# Side-chain replacements in a minibinder against an oxidative damage protection protein

The binder covers a surface on the oxidative damage protection protein from Gemmatimonadota where helices run between two proline-containing loops. One loop offers mainly nonpolar side chains and backbone groups, while the other sets an arginine beside its proline. The binder is a 63-residue helical protein that meets this surface with its second and third helices. All structures and outcomes described here come from computation, and no affinity has been measured.

Target sequence: MEQSAEGRVSDSSTFDYRKSATVTPFECRRHPGEDRPALSAPPFKNDLGERIQRNICADCWKDWLTHQTVLMNHFGLDPRKKQSRDFLYEQLRAVLFDEGEVASVDTSQQGSIG

Starting binder sequence: DIEYIKKEKKKLKKYIRKYIRKTGGGLRRFFRRLLRAVEEVEDDDEDAEALLAFILSILRYLP

The predicted pose of the binder on its target:
């Protein structure tokens, strides 16, 4: 007779291991406490893309894409150049994750005159 | 793989052209720049795959 201890693993404190580190419902770092949809897939196949999916809601991603367009227009960035793409990745980290310096793109500064 | 790049370019050009017709102003100009970038990258360019992946990351989450 054998199955003596199997149901024992239901100890909540032990099975609740790493509750503070386990899966939580998605929460956008830029809109804490709000119920917003996550991205259905990482926008990039790398650690950054997974980080974005886990931390940035679809609304914030759409706002980033708009901002990226502003950056490309303001700085004349050519997506064919690796340096331009790398700059945009750096700006993504600065804007969405507060990692690094956000480039100044005050569109009202010069364009608002005209 | 050149054939893979050709297939991806064809798909991306269709998507970008669709957005150009749906948008105006700065967004339309932005999409035209993306379209030109896709059209101008050579199929055997080692950077082509990276460029197309970058553009796809933008288009994947637009209607």
């Amino acid at each position: 007779m054998e199955q003596s201890a199997e149901g024992r693993v239901s100890d909540s404190s032990t099975f609740d291991y790493r509750k503070s580190a386990t899966v939580t419902p998605f929460e956008c770092r830029r809109h804490p406490g709000e119920d917003r949809p996550a991205l259905s897939a990482p926008p990039f196949k790398n650690d950054l893309g997974e980080r974005i999916q886990r931390n940035i809601c679809a609304d914030c991603w759409k706002d980033w894409l708009t901002h990226q367009t502003v950056l490309m227009n303001h700085f004349g960035l050519d997506p064919r150049k690796k340096q331009s793409r790398d700059f945009l990745y750096e700006q993504l980290r600065a804007v969405l994750f507060d990692e690094g310096e956000v480039a100044s793109v005050d569109t009202s500064q010069q364009g608002s005159i005209g | 793989d050149i054939e893979y790049i050709k297939k991806e370019k064809k798909k991306l050009k269709k998507y970008i052209r669709k957005y150009i017709r749906k948008t105006g102003g700065g967004l339309r100009r932005f999409f035209r720049r993306l379209l030109r970038a896709v059209e101008e990258v050579e199929d055997d360019d080692e950077d082509a795959e990276a460029l197309l992946a970058f553009i796809l990351s933008i288009l994947r989450y637009l209607p």

On the target, the first loop includes L39 and A41 to F44, and the second includes D78, P79 and R80. The helices contribute W61, L65, Q68, T69, M72, N73, R85, L88 and Y89. Each mutant is made from the best design so far, initially the starting binder, and is compared with it. Replacements always refer to binder residues.

1. I58P replaces an isoleucine in the binder's third helix that only grazes target L65 and Q68. Computed binding goes down sharply. The mutant cannot be placed on the target with confidence, and it is set aside. Proline lacks a backbone amide hydrogen and tends to bend helices, so the likely cause is distortion of a helix that carries much of the interface.

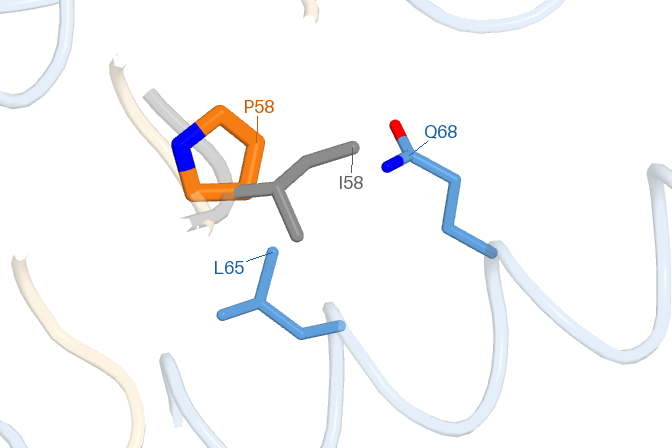
I58P near target L65 and Q68, with the mutant laid onto the earlier pose; the old side chain is gray, the new one orange and the target's residues blue. The close-ups each come from a single predicted structure, whose polar contacts are dashed; a bond that most other predictions lack is treated as absent in the text.

2. K18R, G26E and R33L are made together. Binder K18 and G26 have no steady contact with the target, whereas R33 hydrogen-bonds to target N73 and the backbone of L77. Predicted binding is essentially unchanged, and the mutant is not retained. R18 stays out of contact, E26 brushes target N73, and L33 rests against target P79, while binder Y61 gains packing with target A41. New contacts may offset the lost hydrogen bonds, but the separate effects cannot be resolved.

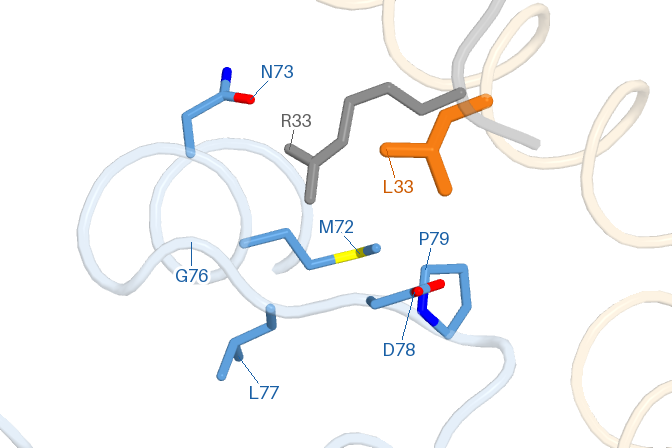
R33L beside target M72, N73 and the stretch from G76 to P79.

3. Y61W enlarges a binder tyrosine that lies against target L39, P43 and W61 and hydrogen-bonds to the backbone of A41. Computed binding stays about level, so the tyrosine remains. The new tryptophan touches target L39, S40, A41 and W61 but gives up P43 and the hydrogen bond, and binder S57 also loses P43. This edge of the site seems to accept either ring, exchanging one set of contacts for another.

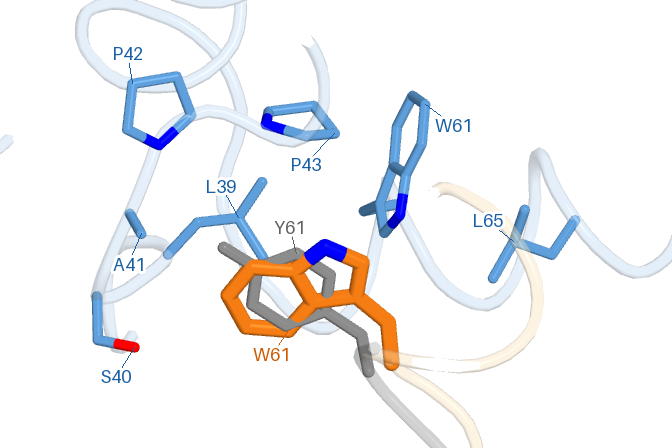
Y61W with target L39 to P43, W61 and L65.

4. S57V alters a serine in the binder's third helix that sits against target P43 and F44. The replacement is predicted to impair binding and is not kept. No reliable pose emerges, so there are no new contacts to interpret. Valine would seem to suit these nonpolar neighbors, but its branched side chain is bulkier than serine and may be hard to accommodate in this design.

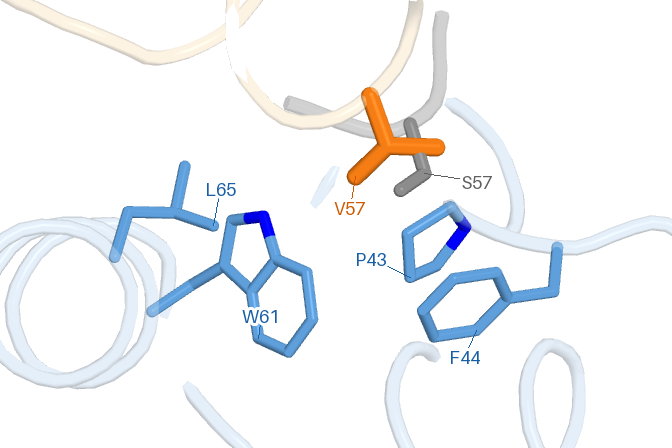
S57V with target P43, F44, W61 and L65.

5. L51F changes a third-helix leucine that leans on target P79 and R80. Computed binding goes up, and this mutant becomes the best design so far. F51 has the same partners as the leucine, which suggests that the gain lies in how it covers them. A flat aromatic ring can stack against proline and lie along an arginine side chain, offering a broader face to both.

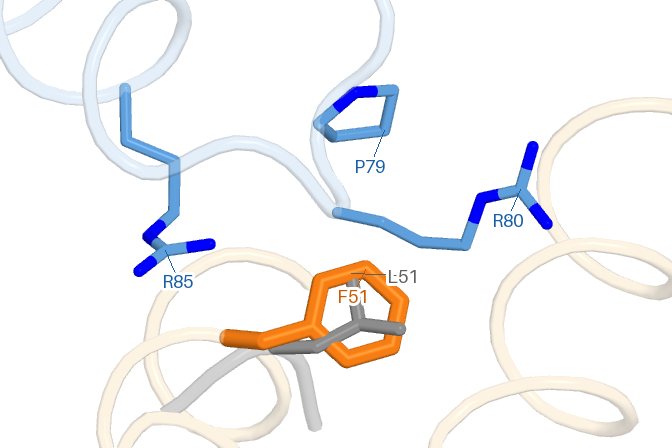
L51F with target P79, R80 and R85.

6. A37M lengthens a residue in the binder's second helix whose methyl group touches target R80. Predicted binding is improved, and M37 is carried forward with F51. The methionine reaches target P79 as well as R80, and binder D47 now packs against target R85. A long, flexible, nonpolar side chain probably fills space beside this loop that alanine leaves open.

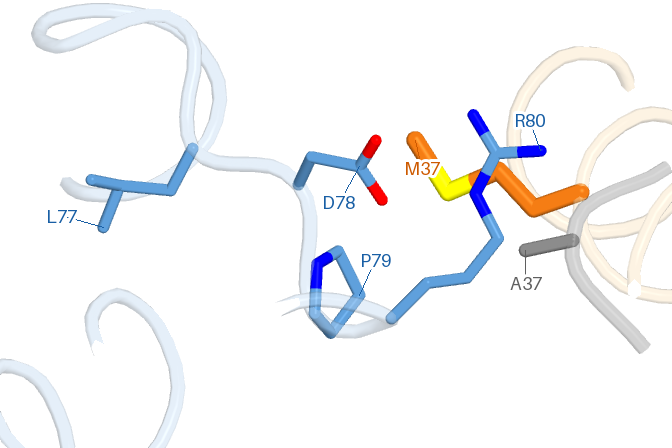
A37M beside target L77, D78, P79 and R80.

7. S57V is now made in the design containing F51 and M37, where the serine still contacts target P43 and F44. Computed binding falls steeply, and the serine stays. V57 retains both partners, but binder F54 loses contact with target Y89. A small displacement of the helix is possible, although these contacts do not account for so large a decline.

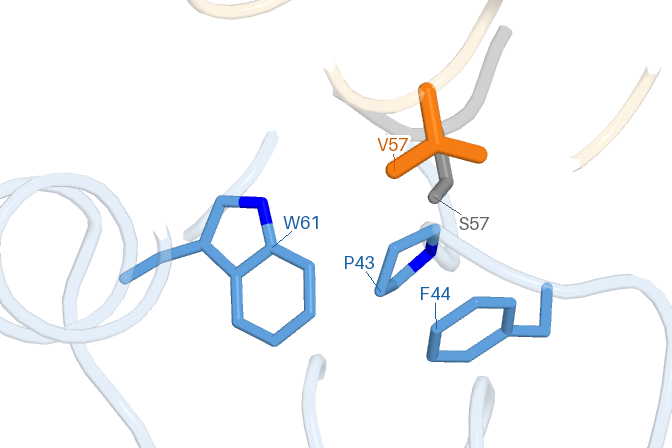
S57V with target P43, F44 and W61.

8. K10R and K14R in the binder's first helix are combined with L27H in its second. None of the original residues makes steady contact with the target. Together they are predicted to improve binding, and all three enter the best design so far. The new residues also stay clear of the target, so the contacts offer no explanation. An indirect effect on the binder's fold is conceivable, but no single replacement can be credited.

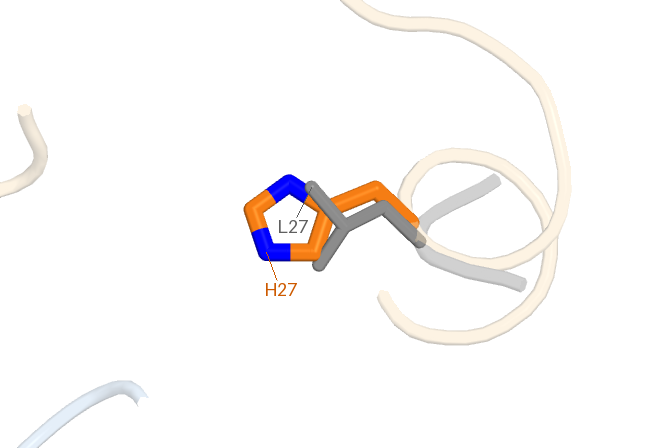
L27H, with no target residue close enough to be drawn.

9. S57V is made in the design that now also carries R10, R14 and H27, again replacing a serine against target P43 and F44. Computed binding goes up, and the valine is adopted. V57 touches F44 but no longer P43. Binder Y61 gains target L65 while losing L39 and its hydrogen bond to A41, binder R33 hydrogen-bonds to the backbone of target L77, and binder F54 loses target Y89. The interface appears to settle differently around the valine. Since the same replacement impairs predicted binding in mutants 4 and 7, its value seems to depend on the rest of the binder, even on residues outside the interface.

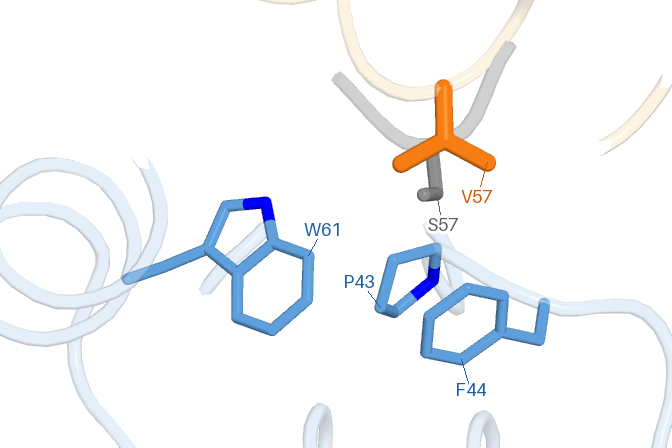
S57V with target P43, F44 and W61.

10. K6R exchanges one basic residue for another in the binder's first helix, at a position with no lasting target contact. Predicted binding is about the same, and the lysine is left in place. The arginine finds no partner on the target either. This is the expected behavior of a replacement that preserves charge away from the interface.

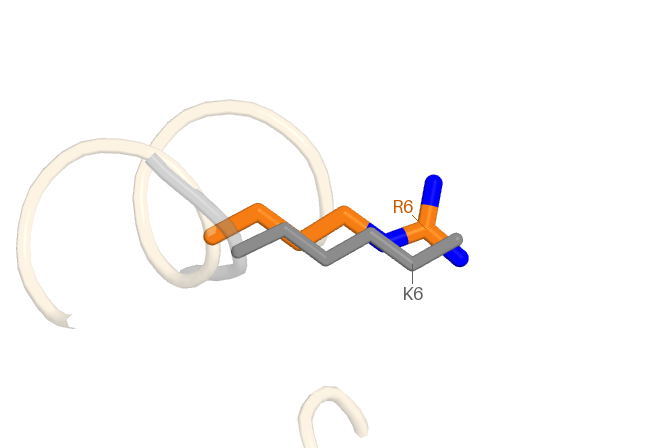
K6R, with no target residue near enough to be shown.

11. F30M replaces a phenylalanine in the binder's second helix that lies across target T69 and M72. Predicted binding is greatly reduced, and the mutant is discarded. M30 reaches the same residues and binder V57 regains target P43, but binder F54 loses target M72 and binder Y61 loses target L65. The broad, rigid ring probably fits this helical surface better than a flexible chain, and it may help seat neighboring side chains.

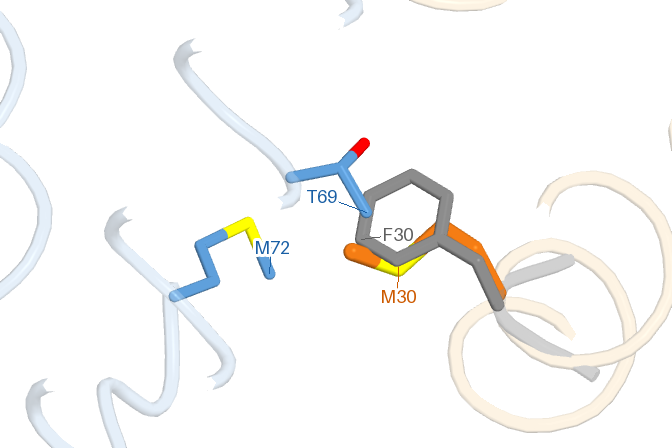
F30M with target T69 and M72, the old binder laid onto the new pose.

12. R33L, made alone here, removes an arginine that hydrogen-bonds to the backbone of target L77. Computed binding goes down markedly, so R33 is retained. The leucine holds no steady target contact, although binder V57 picks up target P43. Loss of the hydrogen bond with nothing local in return is a plausible cause. In mutant 2, where predicted binding is unchanged, L33 reaches target P79 and has different neighbors, so the cost appears to depend on context.

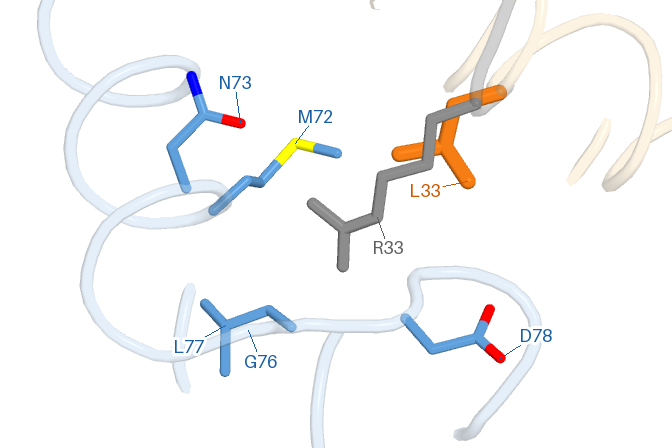
R33L beside target M72, N73 and G76 to D78.

13. I16L, G26E and L56A alter one position in each binder helix. I16 and L56 have no steady target contact, and G26 only skims I113 near the target's C terminus. Predicted binding is improved, making this the best design so far. None of the new residues contacts the target consistently, so the interface does not explain the gain. Glutamate favors a helix more than glycine does, and the other replacements could adjust the binder's own packing, but the benefit can be assigned only to the group.

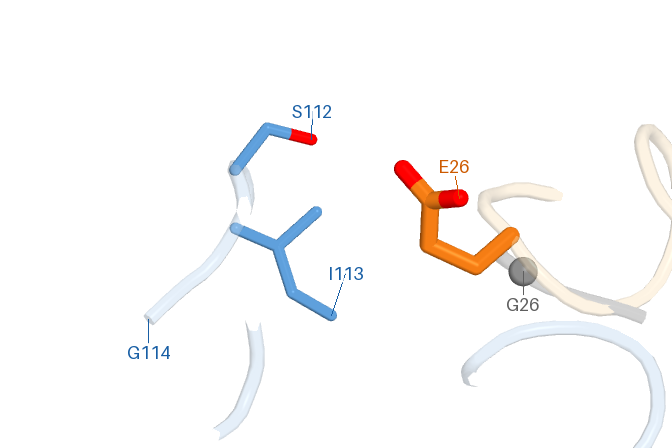
G26E with target S112, I113 and G114.

14. F54Q puts a polar side chain in place of a third-helix phenylalanine nestled among target Q68, M72, P79 and L88. The replacement is predicted to impair binding severely and is dropped. Q54 forms a hydrogen bond to target Y89 but keeps none of the ring's packing. That bond is apparently poor compensation for vacating a largely nonpolar hollow at the center of the site.

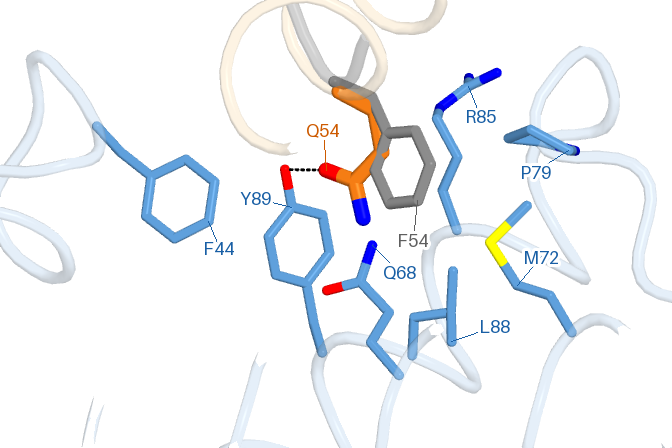
F54Q among target F44, Q68, M72, P79, R85, L88 and Y89.

15. F30Y, E40I and F54V change three interface residues at once. Binder F30 covers target T69 and M72, E40 forms a salt bridge with target R80, and F54 contacts target Q68, M72, P79 and L88. Computed binding drops sharply, and none is kept. The modelled arrangement is too uncertain to read contacts from. Isoleucine cannot form the salt bridge, valine is much smaller than phenylalanine, and tyrosine adds a hydroxyl that needs room, so any of them could contribute.

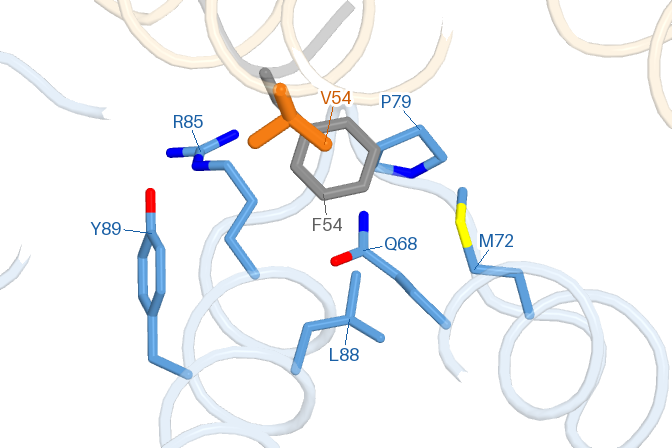
F54V with target Q68, M72, P79, R85, L88 and Y89.

16. F30T, F51M and I58A are combined. The original binder residues lie, respectively, against target T69 and M72, against P79 and R80, and lightly against Q68. Predicted binding is strongly reduced, leaving the best design so far as it is. The binder shifts on the target: T30 and A58 lose contact, and M51 trades target P79 for R85 while keeping R80. Binder E40 gains packing with target R80 and binder F54 with target F44, but binder Y61 leaves target P43. Removing two aromatic rings probably loosens the fit, though their shares are unknown.

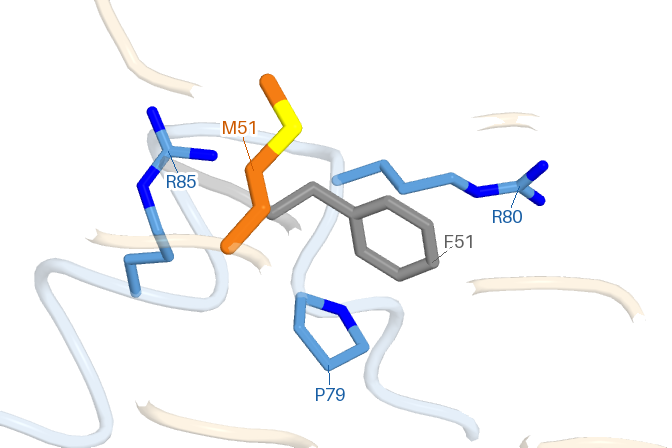
F51M with target P79, R80 and R85.

17. Y15M, F30G and M37A are made together. Binder Y15 has no steady target contact, F30 rests on target T69 and M72, and M37 spans target D78, P79 and R80. Computed binding goes down by a wide margin, and the mutant is not adopted. M15 and G30 make no steady contact, and A37 reaches only R80. The loss of nonpolar coverage is a likely cause, consistent with mutants 6 and 11, but no replacement is isolated here.

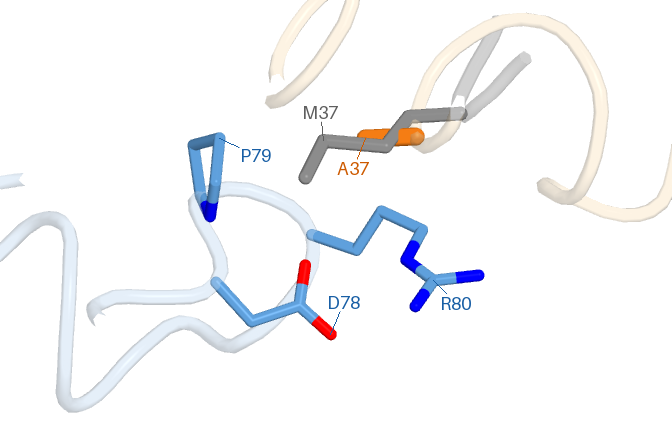
M37A beside target D78, P79 and R80.

The best design overall is mutant 13, which carries K10R, K14R, I16L, G26E, L27H, A37M, L51F, L56A and S57V. Its predicted binding is greatly improved over the starting binder, and its interface is modelled with confidence.

Final binder sequence: DIEYIKKEKRKLKRYLRKYIRKTGGEHRRFFRRLLRMVEEVEDDDEDAEAFLAFIAVILRYLP

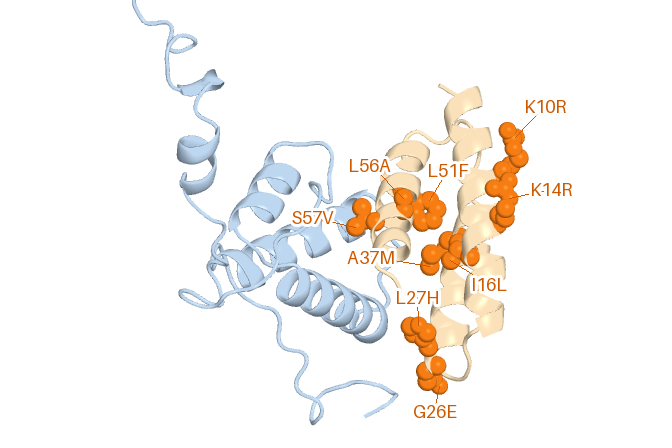
The final complex, with the target pale blue, the binder pale orange and the side chains that differ from the start as orange spheres.

The predictions favor a binder that covers the middle of this site with broad nonpolar side chains. Phenylalanine suits binder position 30, over target T69 and M72, and position 54, among target Q68, M72, P79 and L88. The target's P79 and R80 favor an aromatic ring at binder position 51 and the reach of methionine at position 37. Around this core, binder E40 and D47 form salt bridges with target R80 and R85, though neither is tested alone. Arginine is the safer choice at binder position 33, even though its hydrogen bond is not a steady feature of the final model.

At the other loop, binder R60 hydrogen-bonds to the backbone of target P43, and binder position 61 accepts tyrosine or, in the starting design, tryptophan. Valine at position 57, against target F44, is favored only in one of the backgrounds tried. The predictions argue against proline within the third helix, smaller or polar substitutes for the central phenylalanines, and assuming that a replacement will behave alike in every design.